# Antibody variants against a Rhodococcus DUF1059 domain-containing protein

The target, a DUF1059 domain-containing protein from Rhodococcus: MLAKPCEQAQNCDMKHTMSDDELRRAIREIQDRAHDARKRGDDVAAEELDRTVRGYQEQMMQRL

The starting antibody Fv, numbered sequentially along its heavy (H:) and light (L:) chains: VH: QVQLVQSGAEVKKPGSSVKVSCKASGGNFSKSPMHWVRQAPGQGLEWMGGIIPDFGLIDYNQRFKGRVTITADESTSTAYMELSSLRSEDTAVYYCARAEKSENDVTYVAYWGQGTLVTVSS VL: DIVMTQTPLSLSVTPGQPASISCRSSQSLVNSLGINLLHWYLQKPGQSPQLLIYFASTRGSGVPDRFSGSGSGTDFTLKISRVEAEDVGVYYCMQMIGLPRTFGQGTKLEIK

This is the structural model for those sequences.
Amino acid sequence: MLAKPCEQAQNCDMKHTMSDDELRRAIREIQDRAHDARKRGDDVAAEELDRTVRGYQEQMMQRL
Amino acid sequence: QVQLVQSGAEVKKPGSSVKVSCKASGGNFSKSPMHWVRQAPGQGLEWMGGIIPDFGLIDYNQRFKGRVTITADESTSTAYMELSSLRSEDTAVYYCARAEKSENDVTYVAYWGQGTLVTVSS
Amino acid sequence: DIVMTQTPLSLSVTPGQPASISCRSSQSLVNSLGINLLHWYLQKPGQSPQLLIYFASTRGSGVPDRFSGSGSGTDFTLKISRVEAEDVGVYYCMQMIGLPRTFGQGTKLEIK
């Protein structure tokens, strides 16, 4: 029938909230990917990744 | 134990700037939010802004219209608040205050510095 | 900005009697985890503020159990079961759900 209740939706029974360390790691990893995209000249990918970083940074601001 | 020690009192003239320091000991300076709150004589508490040092993430109360600059130096565990274009109504005690985190990374302001009186007079 | 309204603004209490301070917010202070981001502070004369209660009802470290907090959403109460002389000062509620962070106007507690 269907996958187990939460396998396809990580937060199916509760709101998922990233820990501070998860947010820090995600930002670092996406920034690294944006840097790599710029080095290869893929400005479209770099800008999309930068936009994703800004979204995570806004979540971290709510932790202030 | 967490302690916050602020720089000493200052007397400033209108139009000048002041930079107040806040040295933290104990806890994890880089990951703990630091807030700045001021209190004019006989008045309540007013939040000025805050910083998460390792991210350098900063938010300012827009009532100050860009006159406030908040920074942190992780190597010395010291936060700074600079207020420019001083006016007589900026006379206040300025506090740094440090947040603590619950297990869910939800924060609350838990520790306060001793306060720094800044007097602005001609 | 989220407006925090405290009542009363001034309170005169006979030692040993209870005290109650109300804090009302213009918006709900409950976050996505169901936690009320409402905190109480006491500022004793000549001192910095000190934490009394966080998350509406949790006592800070070293805070006597005569202090208790209750409420949810927009209505919160700080109670002192038996006021002592050392409880004199100004009590503030603070919200941390919205930016900027905001405080109530303060409630001055005196001994009569």

All structures and binding effects described here were computed, and none was measured.

## Round 1: H:P33Y/H:F55Y

H:P33Y/H:F55Y was predicted to destabilize the complex severely. In the parent, meaning the best design so far, H:P33 in CDR-H1 rested against target L64, while H:F55 in CDR-H2 lay against the target's helical residues R24, I27 and M60. The variant could not be placed reliably on the target. Both mutations added bulk and a hydroxyl, so crowding was a plausible cause, though neither could be blamed individually.

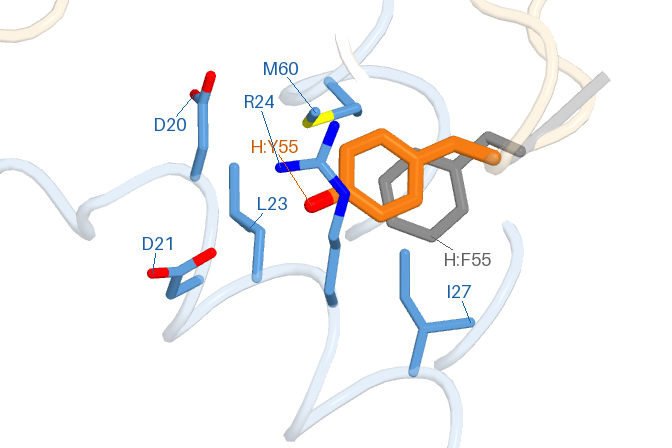
H:F55Y overlaid on the parent's pose near target R24, I27 and M60, with the old side chain in gray, the new one in orange and target residues in blue. Dashes in these pictures mark polar contacts in a single prediction; some don't hold up in repeat predictions, and the text doesn't count them.

## Round 2: H:I51L/H:L57T

The CDR-H2 pair H:I51L/H:L57T ranked about level with the parent and was not kept. Either side chain at H:51 only grazed target L64, and the smaller, more polar threonine at H:57 met M60 and M61 where leucine had met Q57 and M60. The light chain gained contacts, with L:S32 and L:L33 reaching target H16 and L:L99 settling against M61. These gains may have masked a cost elsewhere.

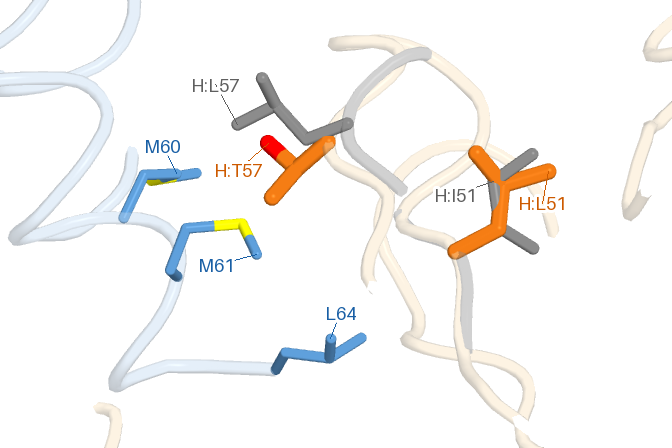
H:I51L/H:L57T beside target M60, M61 and L64, with the parent overlaid on the new pose.

## Round 3: H:G50D/L:L99Q

With H:G50D/L:L99Q, predicted binding was much weaker. H:G50 in CDR-H2 had brushed target L64, and L:L99 in CDR-L3 had brushed M61. No dependable pose emerged for the variant. Placing a charge and an amide beside these hydrophobic target residues may have been costly, since polar groups resist losing their surrounding water.

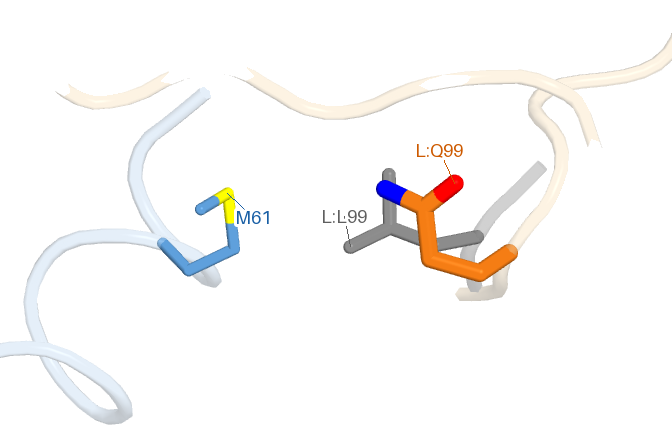
L:L99Q near target M61, with the variant overlaid on the parent's pose.

## Round 4: H:D54L

H:D54L came out behind in the prediction. The parent's aspartate, in CDR-H2, formed a salt bridge with target R24. Leucine is similar in shape but uncharged, so the loss of that pairing was the likely cause, although the variant's pose was too uncertain to show its contacts.

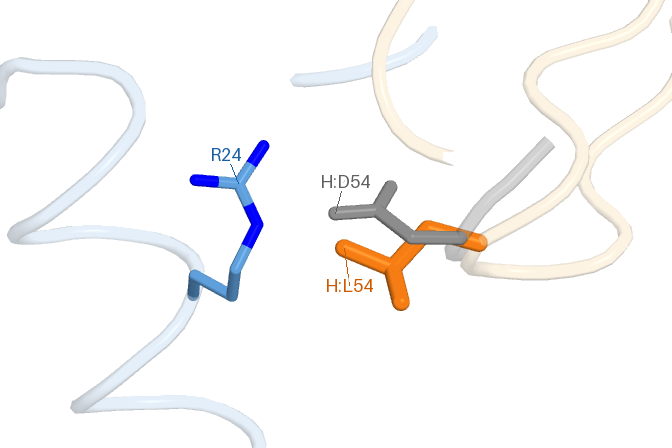
H:D54L and target R24.

## Round 5: H:D59L

The predicted effect of H:D59L was negative. H:D59 in CDR-H2 lay against target M61, and leucine might seem a more natural partner for a methionine. Yet the variant had no trustworthy pose, and the parent's contacts did not explain the preference for aspartate.

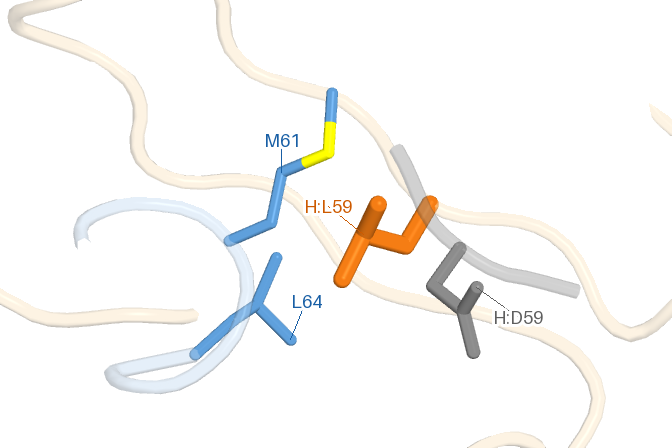
H:D59L with target M61 and L64.

## Round 6: H:G50A/L:S32N

H:G50A/L:S32N left predicted binding about unchanged, so the starting design remained the parent. Before and after, H:50 only skimmed target L64, as L:32 in CDR-L1 did T17. Nearby, H:I52 lost its packing against M60. Set beside round 3, this suggested that H:50 had room for at least a methyl group.

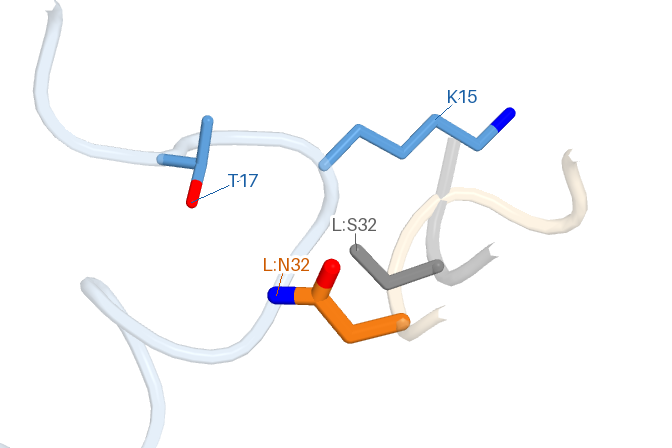
L:S32N near target K15 and T17.

## Round 7: L:L99F

L:L99F was predicted to stabilize the complex, and the variant became the parent. Leucine had made only glancing contact with target M61, whereas phenylalanine packed against L64, the last residue of the target sequence. The larger ring probably extended the hydrophobic cover that H:P33, H:H35 and H:I52 already gave that residue.

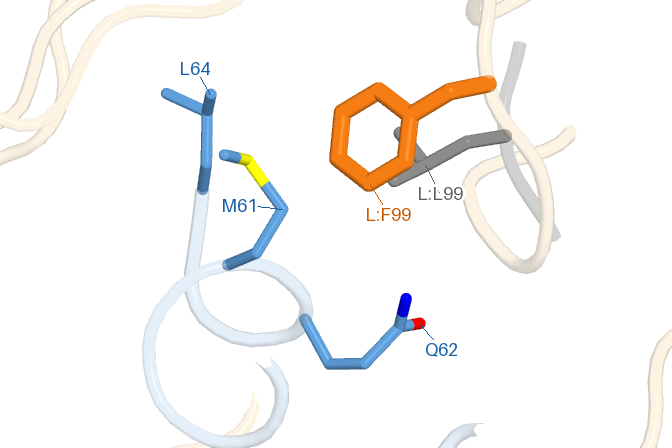
L:L99F with target M61, Q62 and L64.

## Round 8: H:D105Q

H:D105Q, in CDR-H3, ranked about the same as the parent and was not carried forward. The aspartate had packed against target D20 and hydrogen-bonded to its backbone, at the price of bringing like charges together. Glutamine lay against T17 and R63 instead. Other contacts shifted too: H:I52 traded M60 for R63, H:F55 traded I27 for D20, and H:D54 came near the negative D21. Relief from the repulsion with D20 may have roughly balanced the lost hydrogen bond and these rearrangements.

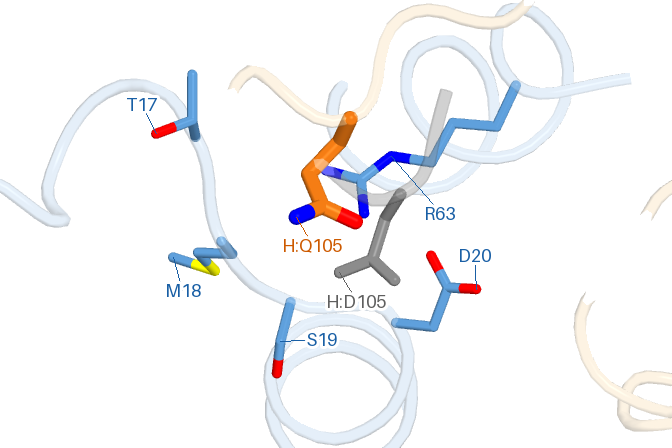
H:D105Q among target T17, S19, D20 and R63.

## Round 9: H:K31Q/L:S32D

H:K31Q/L:S32D came out ahead in the prediction, and both mutations joined L:L99F in the parent. In CDR-H1, H:K31 had formed a salt bridge with target D21 and leaned on R24. Glutamine gave up the bridge, kept the packing and made a backbone hydrogen bond with R24. L:S32 had no consistent target contact in the parent, while aspartate there lightly touched H16.

Removing a positive charge beside R24 could have helped, as could placing an acid near a histidine. Because the mutations came together, neither could be given the credit.

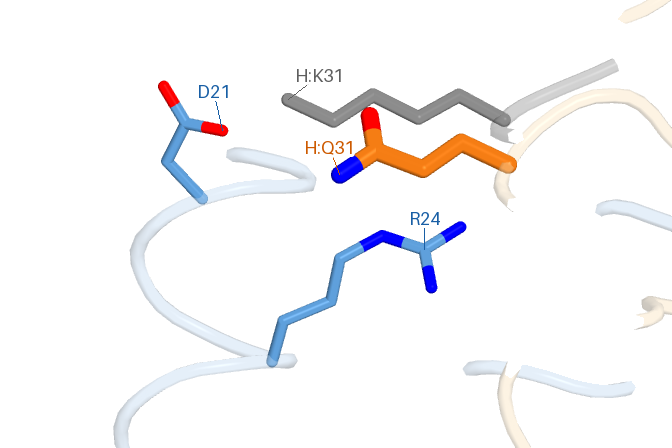
H:K31Q beside target D21 and R24.

## Round 10: H:D59F

H:D59F ranked lower than the parent. The aspartate now sat at the fringe of target M61 and L64, and phenylalanine packed more fully against M61, so the added contact did not account for the result. With leucine also behind in round 5, the position appeared to favor a small polar or acidic side chain over a hydrophobic one.

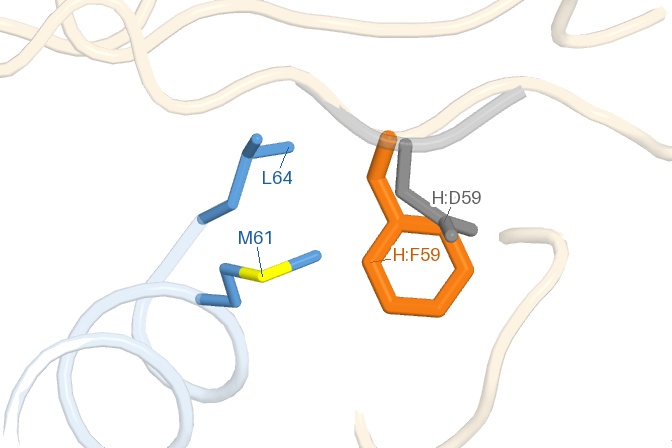
H:D59F with target M61 and L64.

## Round 11: H:L57T

For H:L57T on its own, predicted binding was weaker. Leucine spanned Q57, M60 and M61 on a target helix, while threonine kept the methionines but no longer reached Q57. A salt bridge that H:D54 made with target R28 in this parent also disappeared. The shorter side chain probably covered the helix less well. The same mutation had been part of a neutral pair in round 2, but that was in a different parent, alongside H:I51L and new light-chain contacts.

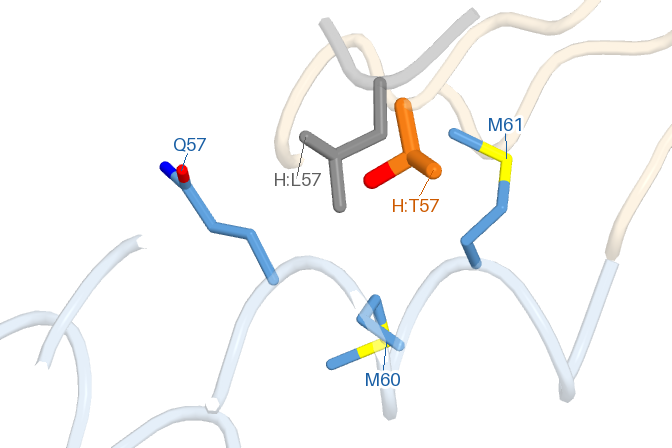
H:L57T against target Q57, M60 and M61.

## Round 12: H:L57H

H:L57H was predicted to destabilize the complex. Histidine retained target Q57 and M61 but lost M60, and both H:D54 and H:F55 lost their contacts with R28. As with threonine, a more polar side chain seemed a poorer match for this methionine-rich surface, and the disturbance extended to neighbors in CDR-H2.

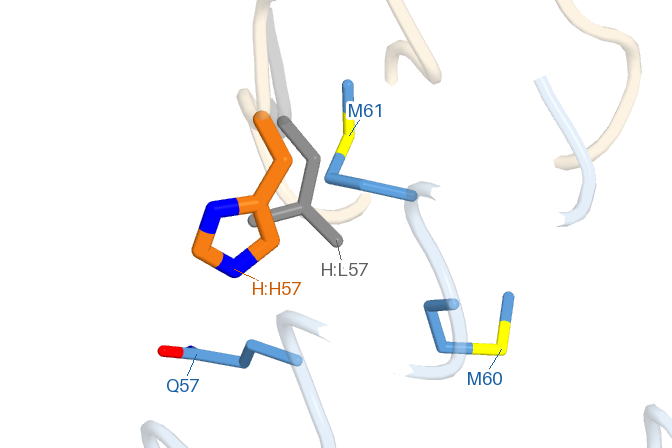
H:L57H against target Q57, M60 and M61.

## Round 13: H:F55W

H:F55W had a strongly negative predicted effect. Phenylalanine had nestled among target R24, I27, R28 and M60, but tryptophan held on to only R24 and M60. In addition, H:I52 came away from M60, and the salt bridge between H:D54 and R28 broke. The indole was probably too large for this space between helical segments and displaced the surrounding CDR loop.

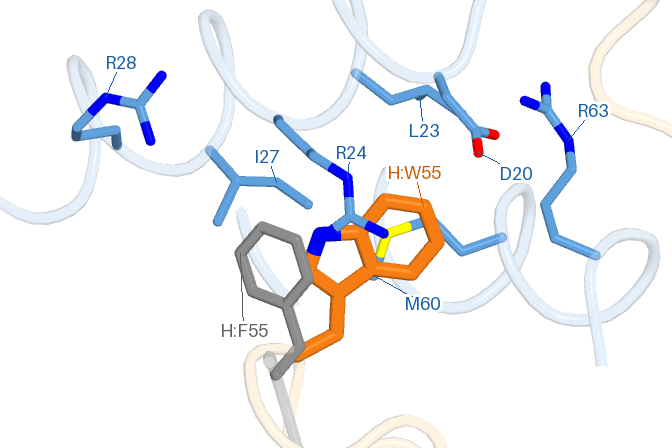
H:F55W among target R24, I27, R28 and M60.

## Round 14: H:A110G

H:A110G made no appreciable difference to the ranking, and the parent was retained. Neither alanine nor glycine at this CDR-H3 position made lasting contact with the target, which was consistent with a methyl group that contributed little to the interface.

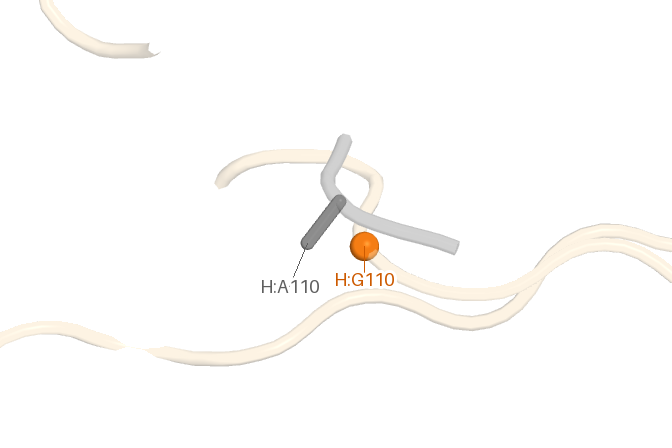
H:A110G, with no target residue near enough to be drawn.

## Round 15: H:D105K

H:D105K came out behind the parent in the prediction. Aspartate had packed against target S19 and D20 and hydrogen-bonded to the D20 backbone. Lysine might have been expected to pair with D20, but it lay along T17, S19 and R63 instead. Since neutral glutamine had also left D20 without a net penalty, the cost may have come from bringing a positive charge near R63.

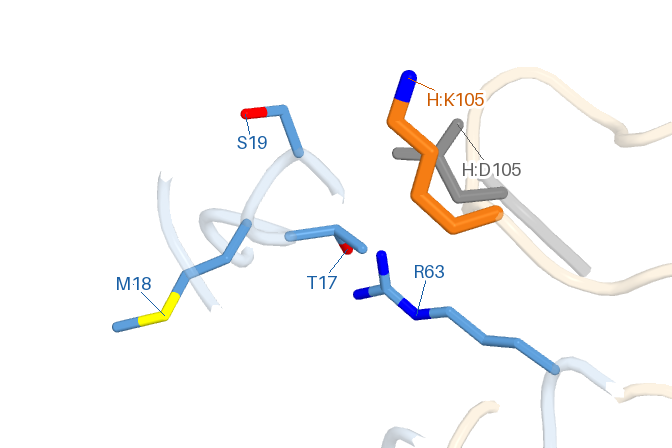
H:D105K near target T17, S19 and R63, with the parent overlaid on the new pose.

## Round 16: H:F55L

With H:F55L, predicted binding was stronger, and the mutation was kept. Leucine preserved the packing against target R24, I27 and M60 but not R28, and H:L57 lost touch with M60. Those losses did not explain the gain. One reading, consistent with the tryptophan result, was that a smaller aliphatic side chain fitted the site with less strain.

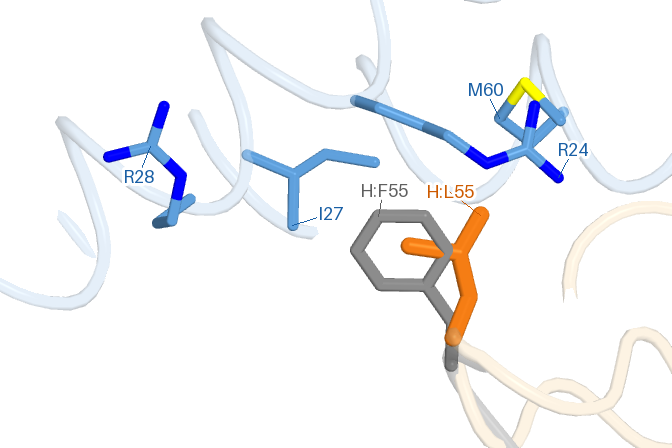
H:F55L among target R24, I27, R28 and M60.

## The resulting design: H:K31Q/H:F55L/L:S32D/L:L99F

The best design in the series combined the mutations from rounds 7, 9 and 16. It ranked far higher than the start, and its interface was predicted with moderate confidence.

Its sequence: VH: QVQLVQSGAEVKKPGSSVKVSCKASGGNFSQSPMHWVRQAPGQGLEWMGGIIPDLGLIDYNQRFKGRVTITADESTSTAYMELSSLRSEDTAVYYCARAEKSENDVTYVAYWGQGTLVTVSS VL: DIVMTQTPLSLSVTPGQPASISCRSSQSLVNDLGINLLHWYLQKPGQSPQLLIYFASTRGSGVPDRFSGSGSGTDFTLKISRVEAEDVGVYYCMQMIGFPRTFGQGTKLEIK

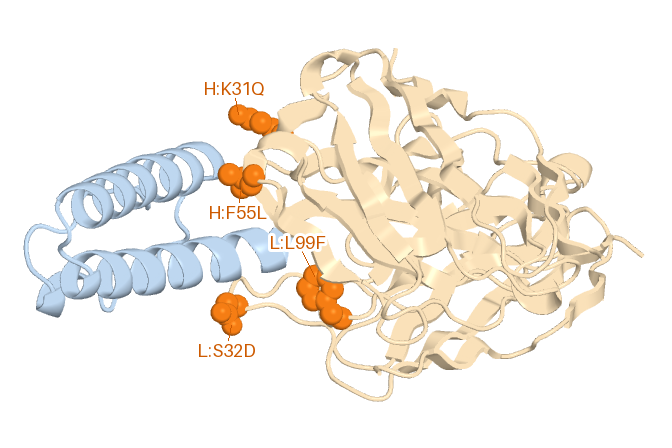
The whole final complex, with the target in pale blue, the binder in pale orange and the side chains that differ from the start as orange spheres.

## What this target wants from a binder

The predictions favored well-fitted hydrophobic cover over target M60, M61 and L64. In the final model, H:P33, H:H35 and H:I52 gathered around L64, joined by L:99, where phenylalanine ranked above leucine. The preference was reversed at H:55, facing target R24, I27 and M60, where leucine ranked above phenylalanine and tryptophan far below it. Leucine was also favored at H:57, against Q57 and M61.

Around that patch, the predictions favored aspartate at H:54 to pair with target R24, aspartate at H:59, and aspartate or glutamine at H:105. H:Q31 and L:D32 were supported only as a pair. The final model also retained a salt bridge from H:K101 to target D20 and hydrogen bonds from H:T107 and L:R101 to the backbones of R63 and L64, although no mutation tested them.

The predictions argued against extra bulk at H:55, threonine or histidine at H:57, hydrophobic replacements at H:54 or H:59, and a positive charge at H:105. The pairs H:P33Y/H:F55Y and H:G50D/L:L99Q were strongly disfavored, which suggests keeping new polar groups out of the cover over the target's hydrophobic patch.